The target was a DUF2187 domain-containing protein from Lactobacillales: MAKDFEDYLTKEEGKMFYFAFLDGKTLVGKLEKVKRYNFVVKRKDKAIHIFKSSLKYMYEVPEKE

The starting antibody Fv, numbered sequentially along each chain, was: VH: EVQLVQSGAEVKKPGASVKVSCKASGYGFSKYQFHWVRQAPGQGLEWIGGIPIAIGITVYRRKFQGRVTMTADTSTSTVYMELSSLRSEDTAVYYCARHEFLENGFVWGQGTLVTVSS VL: DVQVTQSPSSLSASVGDRVTITCRSSQSLLLFNVINALSWYLHKPGKAPQLLIYEASNRASGVPDRFSGSGSGTDFTLTISSLQPEDFATYYCMQSLEFPRTFGQGTKVEIK

Backbone model:
């Protein structure tokens, strides 16, 4: 059974991230869940399922209270 | 409230370079993304480029590619923009801005006037 | 590149007037059917630009209720319900869907 070998990002669940897509678009959202092939990213109470292969890069951004 | 404090006004001759600094207050500098925007006299706002500090992958507007360099010094929480081969049409107020992710918008520095004249 | 165009380029108004400024994008700014990647800024000569509205319709912290934003996709509006003396300024929209970030050409609101 294959495990999620990128689960180092599982420690980052609940944090805000900046996502840069291969098509040039960008998104800021909460990393809700790390799955094997995709992320669940939350914005405005909606879940966006993003395939990892669609991303150029991502990085953690600050949260303001 | 975050404060972005820019270096003072500069007067340069055509062909020279200018390096403008922008010091950010507060914690978390390395998690922010910074941008540079200019406004020439009588003109609107023109985005020059951006630098996400954590990854250092700069993005420049095509017209500035090859003449602009954006860098950061995390030990001083300062971002820099250097523009080379200056021309008179580069005369403008240069703003730094920080991307505020929760309010998905820019917070701006006070601006730096760069004047390019003979 | 995504282009954004404002209308009008300038207007004259009196204190108390309702002011409406439009911004039109060359392509939809509605990301994932969730987020309109458009913001509005106020700019006075000699001062830093100030964020008024983010994601088309949300007022930034500390921005008075007389400022509101509306629209989705390609057509957006900034409304000032009752113009105040401090509101005479130039207003810009900016798209943040993709790089490069691009601004509208500005709308100068002048005292009549």
């Amino acid at each position: 059974m294959a495990k999620d070998f990128e689960d180092y990002l599982t420690k980052e669940e609940g944090k805000m991230f900046y996502f840069a897509f291969l098509d040039g678009k960008t998104l800021v959202g909460k990393l809700e869940k790390v799955k094997r092939y995709n992320f669940v990213v939350k914005r405005k109470d909606k879940a966006i399922h993003i395939f990892k292969s669609s991303l150029k890069y991502m990085y953690e951004v600050p949260e303001k209270e | 409230e975050v404060q972005l404090v820019q270096s003072g006004a500069e007067v340069k001759k055509p062909g020279a370079s200018v390096k403008v600094s922008c010091k950010a207050s507060g914690y978390g500098f390395s998690k922010y993304q910074f941008h540079w925007v200019r406004q020439a006299p009588g003109q609107g706002l023109e985005w020059i480029g951006g630098i996400p500090i954590a990854i250092g992958i700069t993005v420049y507007r095509r017209k500035f590619q090859g003449r602009v360099t954006m860098t950061a010094d995390t030990s001083t929480s300062t971002v820099y923009m250097e523009l080379s081969s200056l021309r008179s049409e580069d005369t403008a107020v240069y703003y730094c801005a920080r991307h505020e992710f929760l309010e998905n918008g820019f917070v701006w520095g006070q601006g730096t006037l760069v004047t390019v004249s003979s | 590149d995504v282009q954004v165009t404002q209308s009008p380029s300038s207007l004259s108004a009196s204190v108390g007037d309702r002011v409406t400024i439009t911004c039109r994008s060359s392509q939809s700014l509605l990301l994932f059917n969730v987020i309109n990647a458009l913001s509005w800024y106020l700019h006075k000569p000699g001062k830093a630009p100030q964020l008024l509205i983010y994601e088309a319709s949300n007022r930034a912290s500390g921005v008075p209720d007389r400022f509101s934003g509306s629209g989705s996709g390609t057509d957006f509006t900034l409304t000032i319900s009752s113009l105040q003396p401090e509101d005479f300024a130039t207003y810009y929209c900016m798209q943040s869907l993709e790089f490069p970030r691009t601004f509208g050409q500005g709308t100068k609101v002048e005292i009549k």

All structures and changes in binding came from a computational model that judged predicted interfaces, and none was measured.

## Design 1

With the swaps L:Glu55Gln/L:Leu97Met, predicted binding fell far short of the starting antibody, the first incumbent. (H: and L: mark the binder's heavy and light chains; target residues have no prefix.) L:Glu55 had formed salt bridges with Arg43 and Lys44, while L:Leu97 lay against Lys25 and shared a backbone hydrogen bond with Thr26. The variant could not be placed reliably on the target. Removing the charge opposite two basic residues was a plausible cause, but neither swap was tested alone.

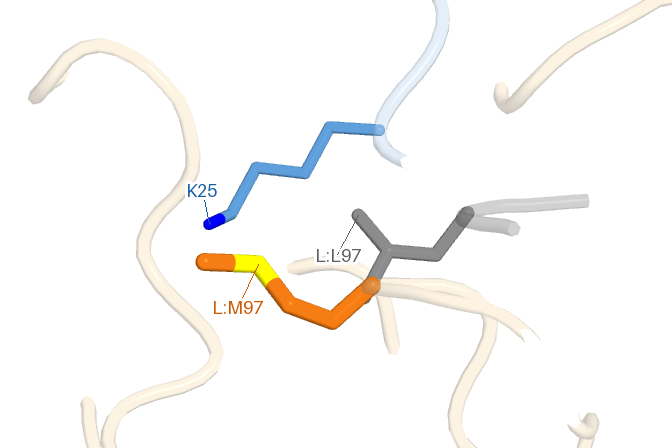
L:Leu97Met is shown with the old side chain in gray, the new one in orange and target Lys25 in blue. Here and below, any dashes link polar atoms that lie close in one sampled model; a bond that most other predictions lack is treated as absent in the text.

## Design 2

H:Gln33Ile/L:Val34Tyr gave a worse predicted binder than the incumbent. In CDR-H1, isoleucine touched Tyr18 and Tyr59 but could not reproduce glutamine's hydrogen bond to Tyr59. In CDR-L1, tyrosine kept valine's contacts with Arg43, Lys44 and Lys46, reached Ile48 and hydrogen-bonded to the Arg43 backbone. Elsewhere, H:Leu102 lost contact with Glu63. The losses may have outweighed the additions.

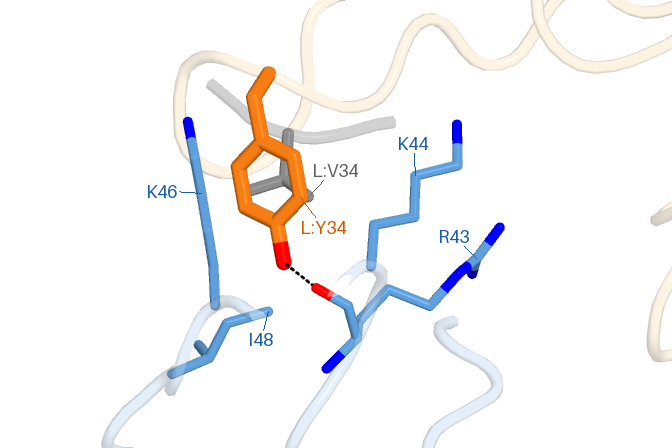
L:Val34Tyr is shown with target Arg43, Lys44, Lys46 and Ile48.

## Design 3

H:Glu100Asp left the modelled stability of the complex about unchanged and was not kept. The swap shortened an acidic CDR-H3 side chain by one carbon. Neither version made a persistent contact with the target, which probably explained the indifference.

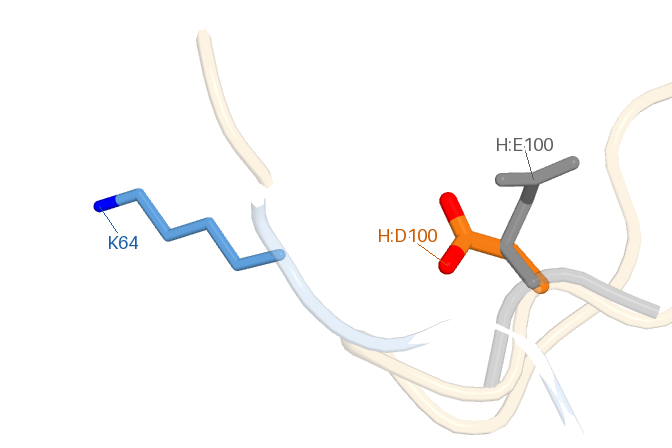
H:Glu100Asp is shown with target Lys64.

## Design 4

The H:Arg98Lys/L:Leu31Val variant underperformed the incumbent in predicted binding. L:Leu31 in CDR-L1 had rested against Lys25 and Leu27, whereas the shorter valine only grazed Thr26. In CDR-H3, lysine brushed Glu65 where arginine had made no lasting contact. The lost light-chain packing seemed the likelier cause, although the swaps were not separated.

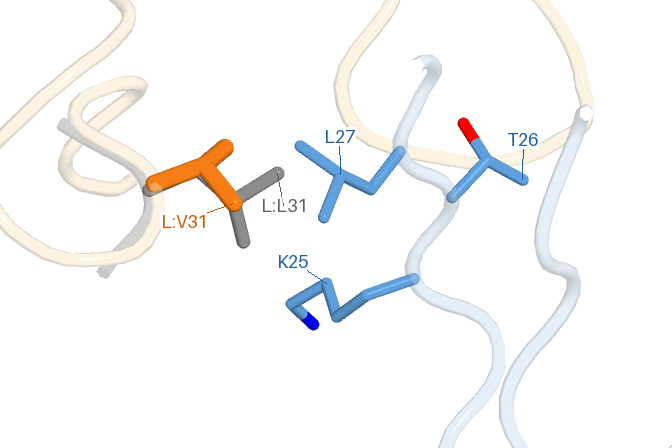
L:Leu31Val is shown with target Lys25, Thr26 and Leu27.

## Design 5

H:Phe101Tyr/L:Arg101Asn brought essentially no change in predicted binding, and the incumbent stayed. The CDR-H3 tyrosine preserved phenylalanine's packing against Tyr18, Val28, Val61 and Pro62 and added a hydrogen bond to Tyr59. New hydrogen bonds also joined H:Gln33 to Tyr18, and the backbone at H:Tyr101 and H:Leu102 to Glu65. In CDR-L3, however, the shorter asparagine lost arginine's hydrogen bonds to Tyr18 and Thr26. A gain on one chain may have cancelled a loss on the other.

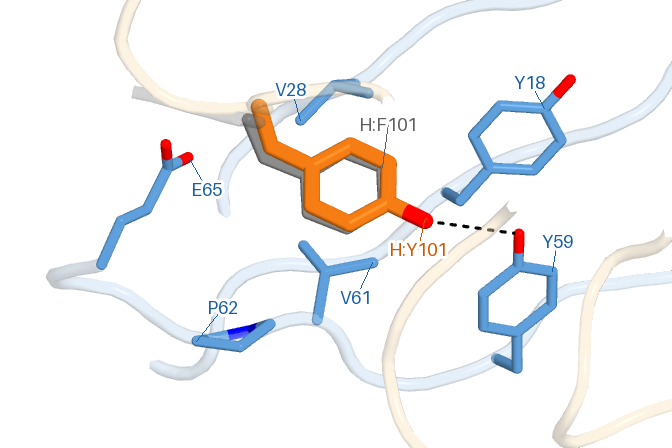
H:Phe101Tyr is shown with target Tyr18, Val28, Tyr59, Val61, Pro62 and Glu65.

## Design 6

H:Pro52Leu/H:Phe101Tyr was predicted to stabilize the complex, and this design became the incumbent. Tyrosine again kept the ring's packing and hydrogen-bonded to Tyr59, and H:Gln33 again gained a bond to Tyr18. In CDR-H2, leucine lay against Tyr57, whereas proline had touched Tyr59. With L:Arg101 retained this time, the extra hydroxyl may have yielded a net benefit, though the leucine could also have contributed.

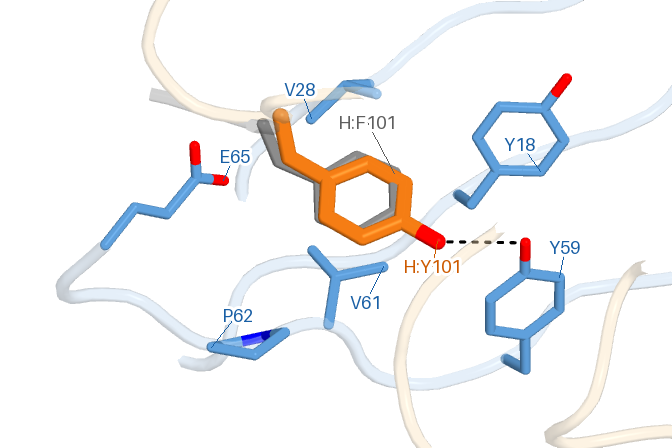
H:Phe101Tyr is shown among target Tyr18, Val28, Tyr59, Val61, Pro62 and Glu65.

## Design 7

The H:Gln33Gly/H:Tyr101Arg variant's computed binding trailed the incumbent's by a wide margin, and no trustworthy bound arrangement emerged. Both original residues had touched Tyr18 and hydrogen-bonded to Tyr59. Glycine removed one side chain altogether, while arginine put a flexible, charged group in place of a ring that had covered Val28, Val61 and Pro62. Together they probably dismantled a central part of the interface.

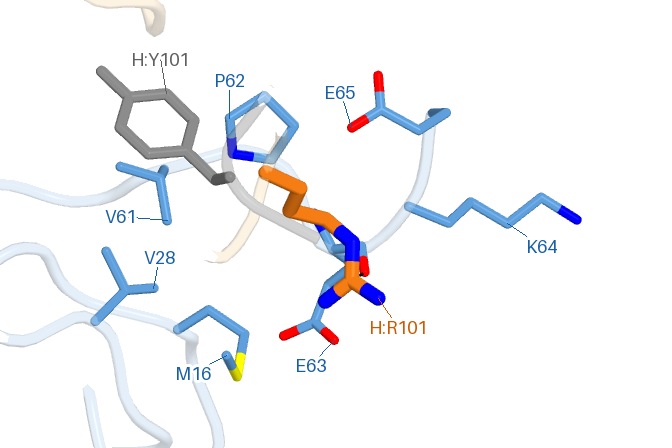
H:Tyr101Arg is shown with target residues including Met16, Val28, Val61 and Pro62.

## Design 8

H:Leu102Met/L:Arg101Tyr made no appreciable difference to predicted binding and was set aside. In CDR-H3, methionine touched Met16 and Glu63 in place of leucine's contact with Glu65. The light-chain tyrosine only skimmed Tyr18 and Thr26, giving up arginine's hydrogen bond to Tyr18, and L:Leu97 lost its backbone bond to Thr26. The new packing may have compensated, as may the loss of a close approach between negatively charged H:Glu100 and Glu65.

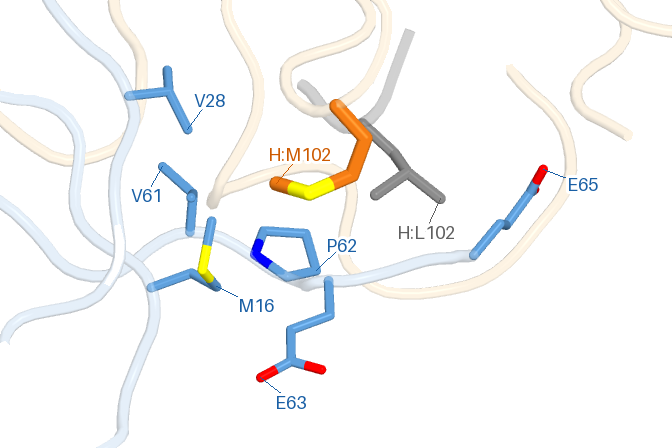
H:Leu102Met is shown with target residues including Met16, Glu63 and Glu65.

## Design 9

H:Glu100Asp/L:Arg101Tyr destabilized the modelled complex relative to the incumbent. Aspartate avoided the like-charge approach to Glu65 but also gave up the packing there. As in design 8, the hydrogen bonds from L:Arg101 to Tyr18 and from L:Leu97 to Thr26 disappeared, and now H:Tyr101 lost its bond to Tyr59 too. Since the aspartate had been neutral in the starting antibody, suspicion fell on L:Arg101Tyr, here without a methionine to offset it.

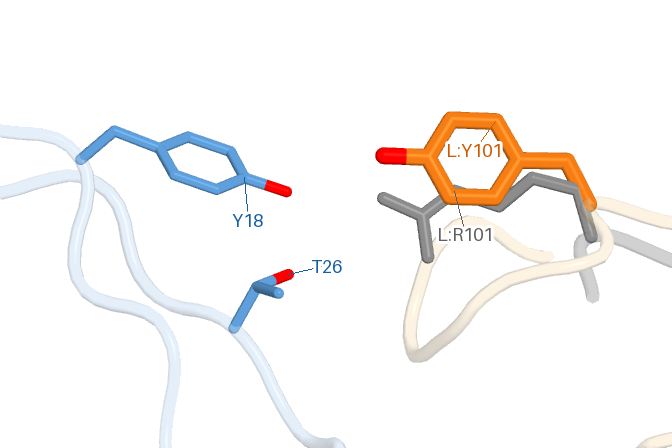
L:Arg101Tyr is shown with target Tyr18 and Thr26.

## Design 10

The H:His99Phe variant outperformed the incumbent in predicted binding and replaced it. This CDR-H3 histidine had made no lasting target contact, and phenylalanine only brushed Tyr18. Nearby, H:Tyr101 gained packing against Tyr59, while L:Arg101 lost its hydrogen bond to Tyr18. The gain belonged to this single swap, but the contacts did not fully explain it. The more hydrophobic ring may have helped settle the loop.

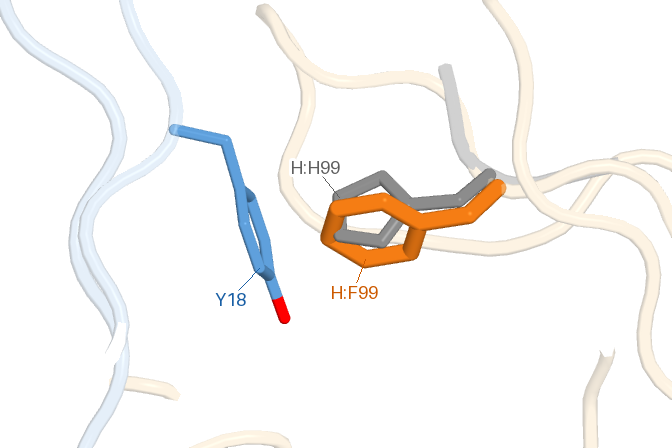
H:His99Phe is shown with target Tyr18.

## Design 11

L:Glu98Leu produced no real change in expected binding and was not carried forward. Glutamate in CDR-L3 had made only glancing contact with Gly24 and Lys25, and leucine sat more fully against both. Extra nonpolar contact at this spot was apparently worth little.

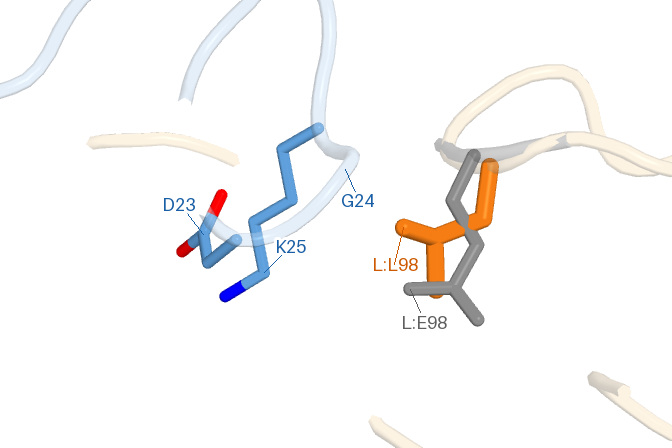
L:Glu98Leu is shown with target Asp23, Gly24 and Lys25.

## Design 12

H:Gln33Met/L:Phe32Tyr was predicted to destabilize the complex severely. Methionine lost glutamine's hydrogen bonds to Tyr18 and Tyr59 and scarcely reached either ring, echoing the loss of the amide in design 2. In CDR-L1, tyrosine kept phenylalanine's contacts with Phe21, Leu27 and Ile48 but brought a hydroxyl to this hydrophobic patch, where shedding water could be costly. Either swap might have done the damage, and new contacts elsewhere with Tyr59 and Thr26 did not repair it.

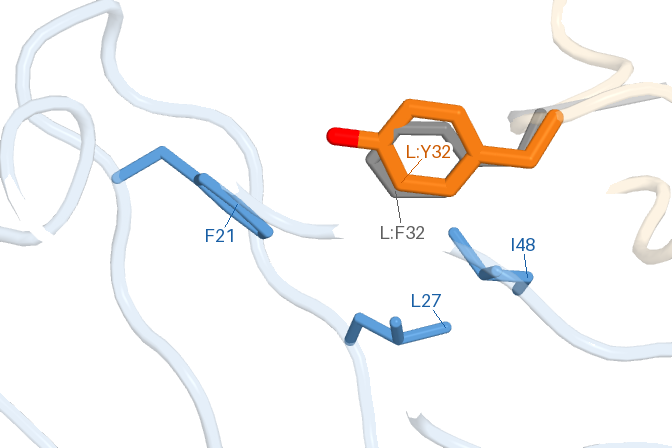
L:Phe32Tyr is shown with target Phe21, Leu27 and Ile48.

## Design 13

L:Ala37His/L:Glu98Met yielded a better predicted binder, which became the incumbent. Alanine in CDR-L1 had not engaged the target, but the longer, polar histidine hydrogen-bonded to the backbone of Thr26, in a target strand. Methionine settled against Gly24 and Lys25. Backbone hydrogen bonds also appeared from L:Ser96 to Thr26 and from H:Leu102 to Arg43, and L:Ile35 reached Lys44, although H:Gln33 lost its packing with Tyr18. Because leucine had made the same contacts as methionine without benefit in design 11, histidine seemed the likelier contributor.

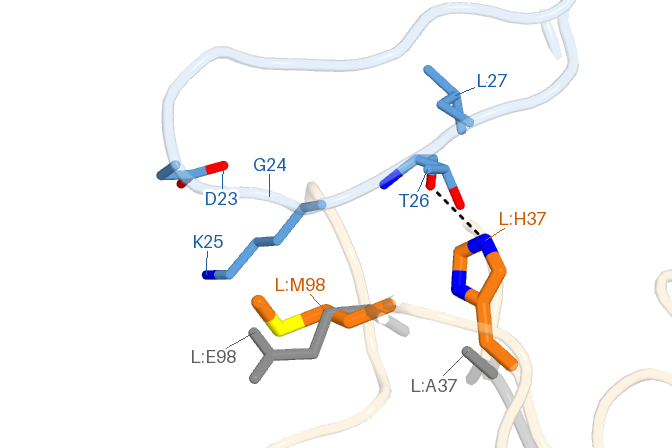
L:Ala37His/L:Glu98Met is shown with target Asp23, Gly24, Lys25, Thr26 and Leu27.

## Design 14

The H:Ala54Pro/L:Met98Glu variant's predicted binding paralleled that of the incumbent, which was retained. Proline in CDR-H2 touched Tyr59 as alanine had, and the restored glutamate traded methionine's packing for a salt bridge with Lys25. Unless the swaps offset each other, this again suggested that the light-chain position accepted either charge pairing or nonpolar contact.

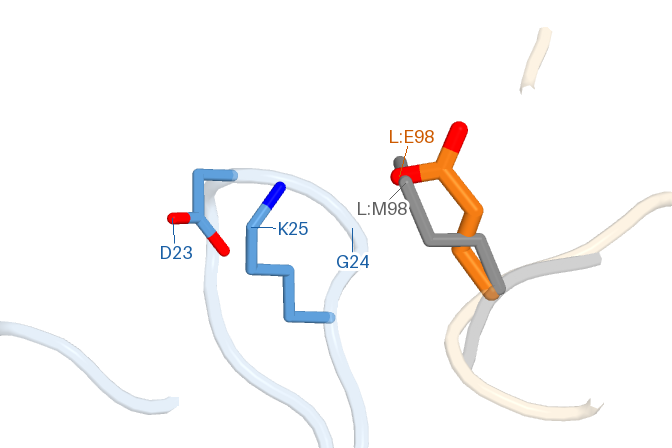
L:Met98Glu is shown with target Asp23, Gly24 and Lys25.

## Design 15

H:Arg98Ala/L:Ile35Arg greatly destabilized the modelled complex. In the incumbent, H:Arg98 formed a salt bridge with Glu65, which alanine could not make. L:Ile35 in CDR-L1 had lain against Arg43 and Lys44; its replacement touched Leu27 and Arg43 but set one positive charge beside another. Contacts from H:Tyr32, L:Val34 and L:Ser96 were also lost, although H:Lys31 gained a salt bridge with Glu60. Lost attraction and added repulsion may both have mattered.

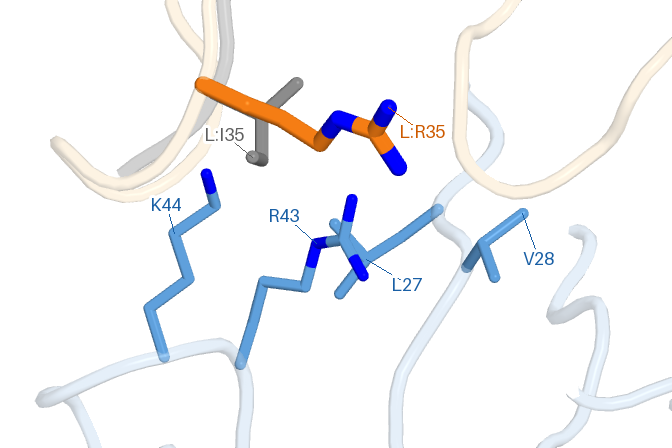
L:Ile35Arg is shown with target Leu27, Val28, Arg43 and Lys44.

## What the predictions favored

Design 13 was the best overall, with far better predicted binding than the start. It carried H:Pro52Leu/H:His99Phe/H:Phe101Tyr/L:Ala37His/L:Glu98Met, and its interface was modelled with confidence.

Its sequence was: VH: EVQLVQSGAEVKKPGASVKVSCKASGYGFSKYQFHWVRQAPGQGLEWIGGILIAIGITVYRRKFQGRVTMTADTSTSTVYMELSSLRSEDTAVYYCARFEYLENGFVWGQGTLVTVSS VL: DVQVTQSPSSLSASVGDRVTITCRSSQSLLLFNVINHLSWYLHKPGKAPQLLIYEASNRASGVPDRFSGSGSGTDFTLTISSLQPEDFATYYCMQSLMFPRTFGQGTKVEIK

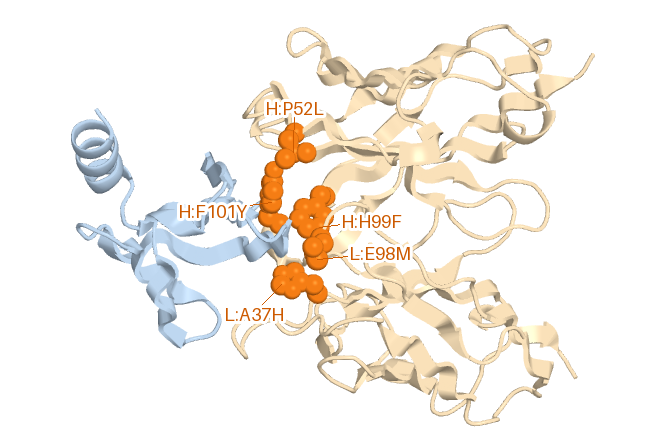
The final complex is shown with the target in pale blue, the binder in pale orange and side chains that differ from the start as orange spheres.

On the heavy chain, the predictions favored an aromatic ring over Tyr18, Val28, Val61 and Pro62, supplied by H:Tyr101, with hydrogen bonds to Tyr59 from that residue and the amide of H:Gln33. They preferred phenylalanine to histidine at H:99, and the best design covered Tyr57 and Tyr59 with nonpolar CDR-H2 side chains.

On the light chain, they favored hydrophobic L:Leu31 and L:Phe32 around Leu27, and hydrogen bonds to Thr26 from L:His37 and the CDR-L3 backbone, with L:Arg101 available to Tyr18. Complementary charges completed the interface, with L:Glu55 facing Arg43 and Lys44, and H:Arg98 facing Glu65. Position L:98 appeared tolerant.

The warnings came from paired swaps and were therefore less certain. The predictions argued against removing the amide at H:33 or the ring at H:101, shortening L:Leu31, adding a hydroxyl to L:Phe32, neutralizing L:Glu55 or H:Arg98, and placing a positive charge beside the target's Arg43.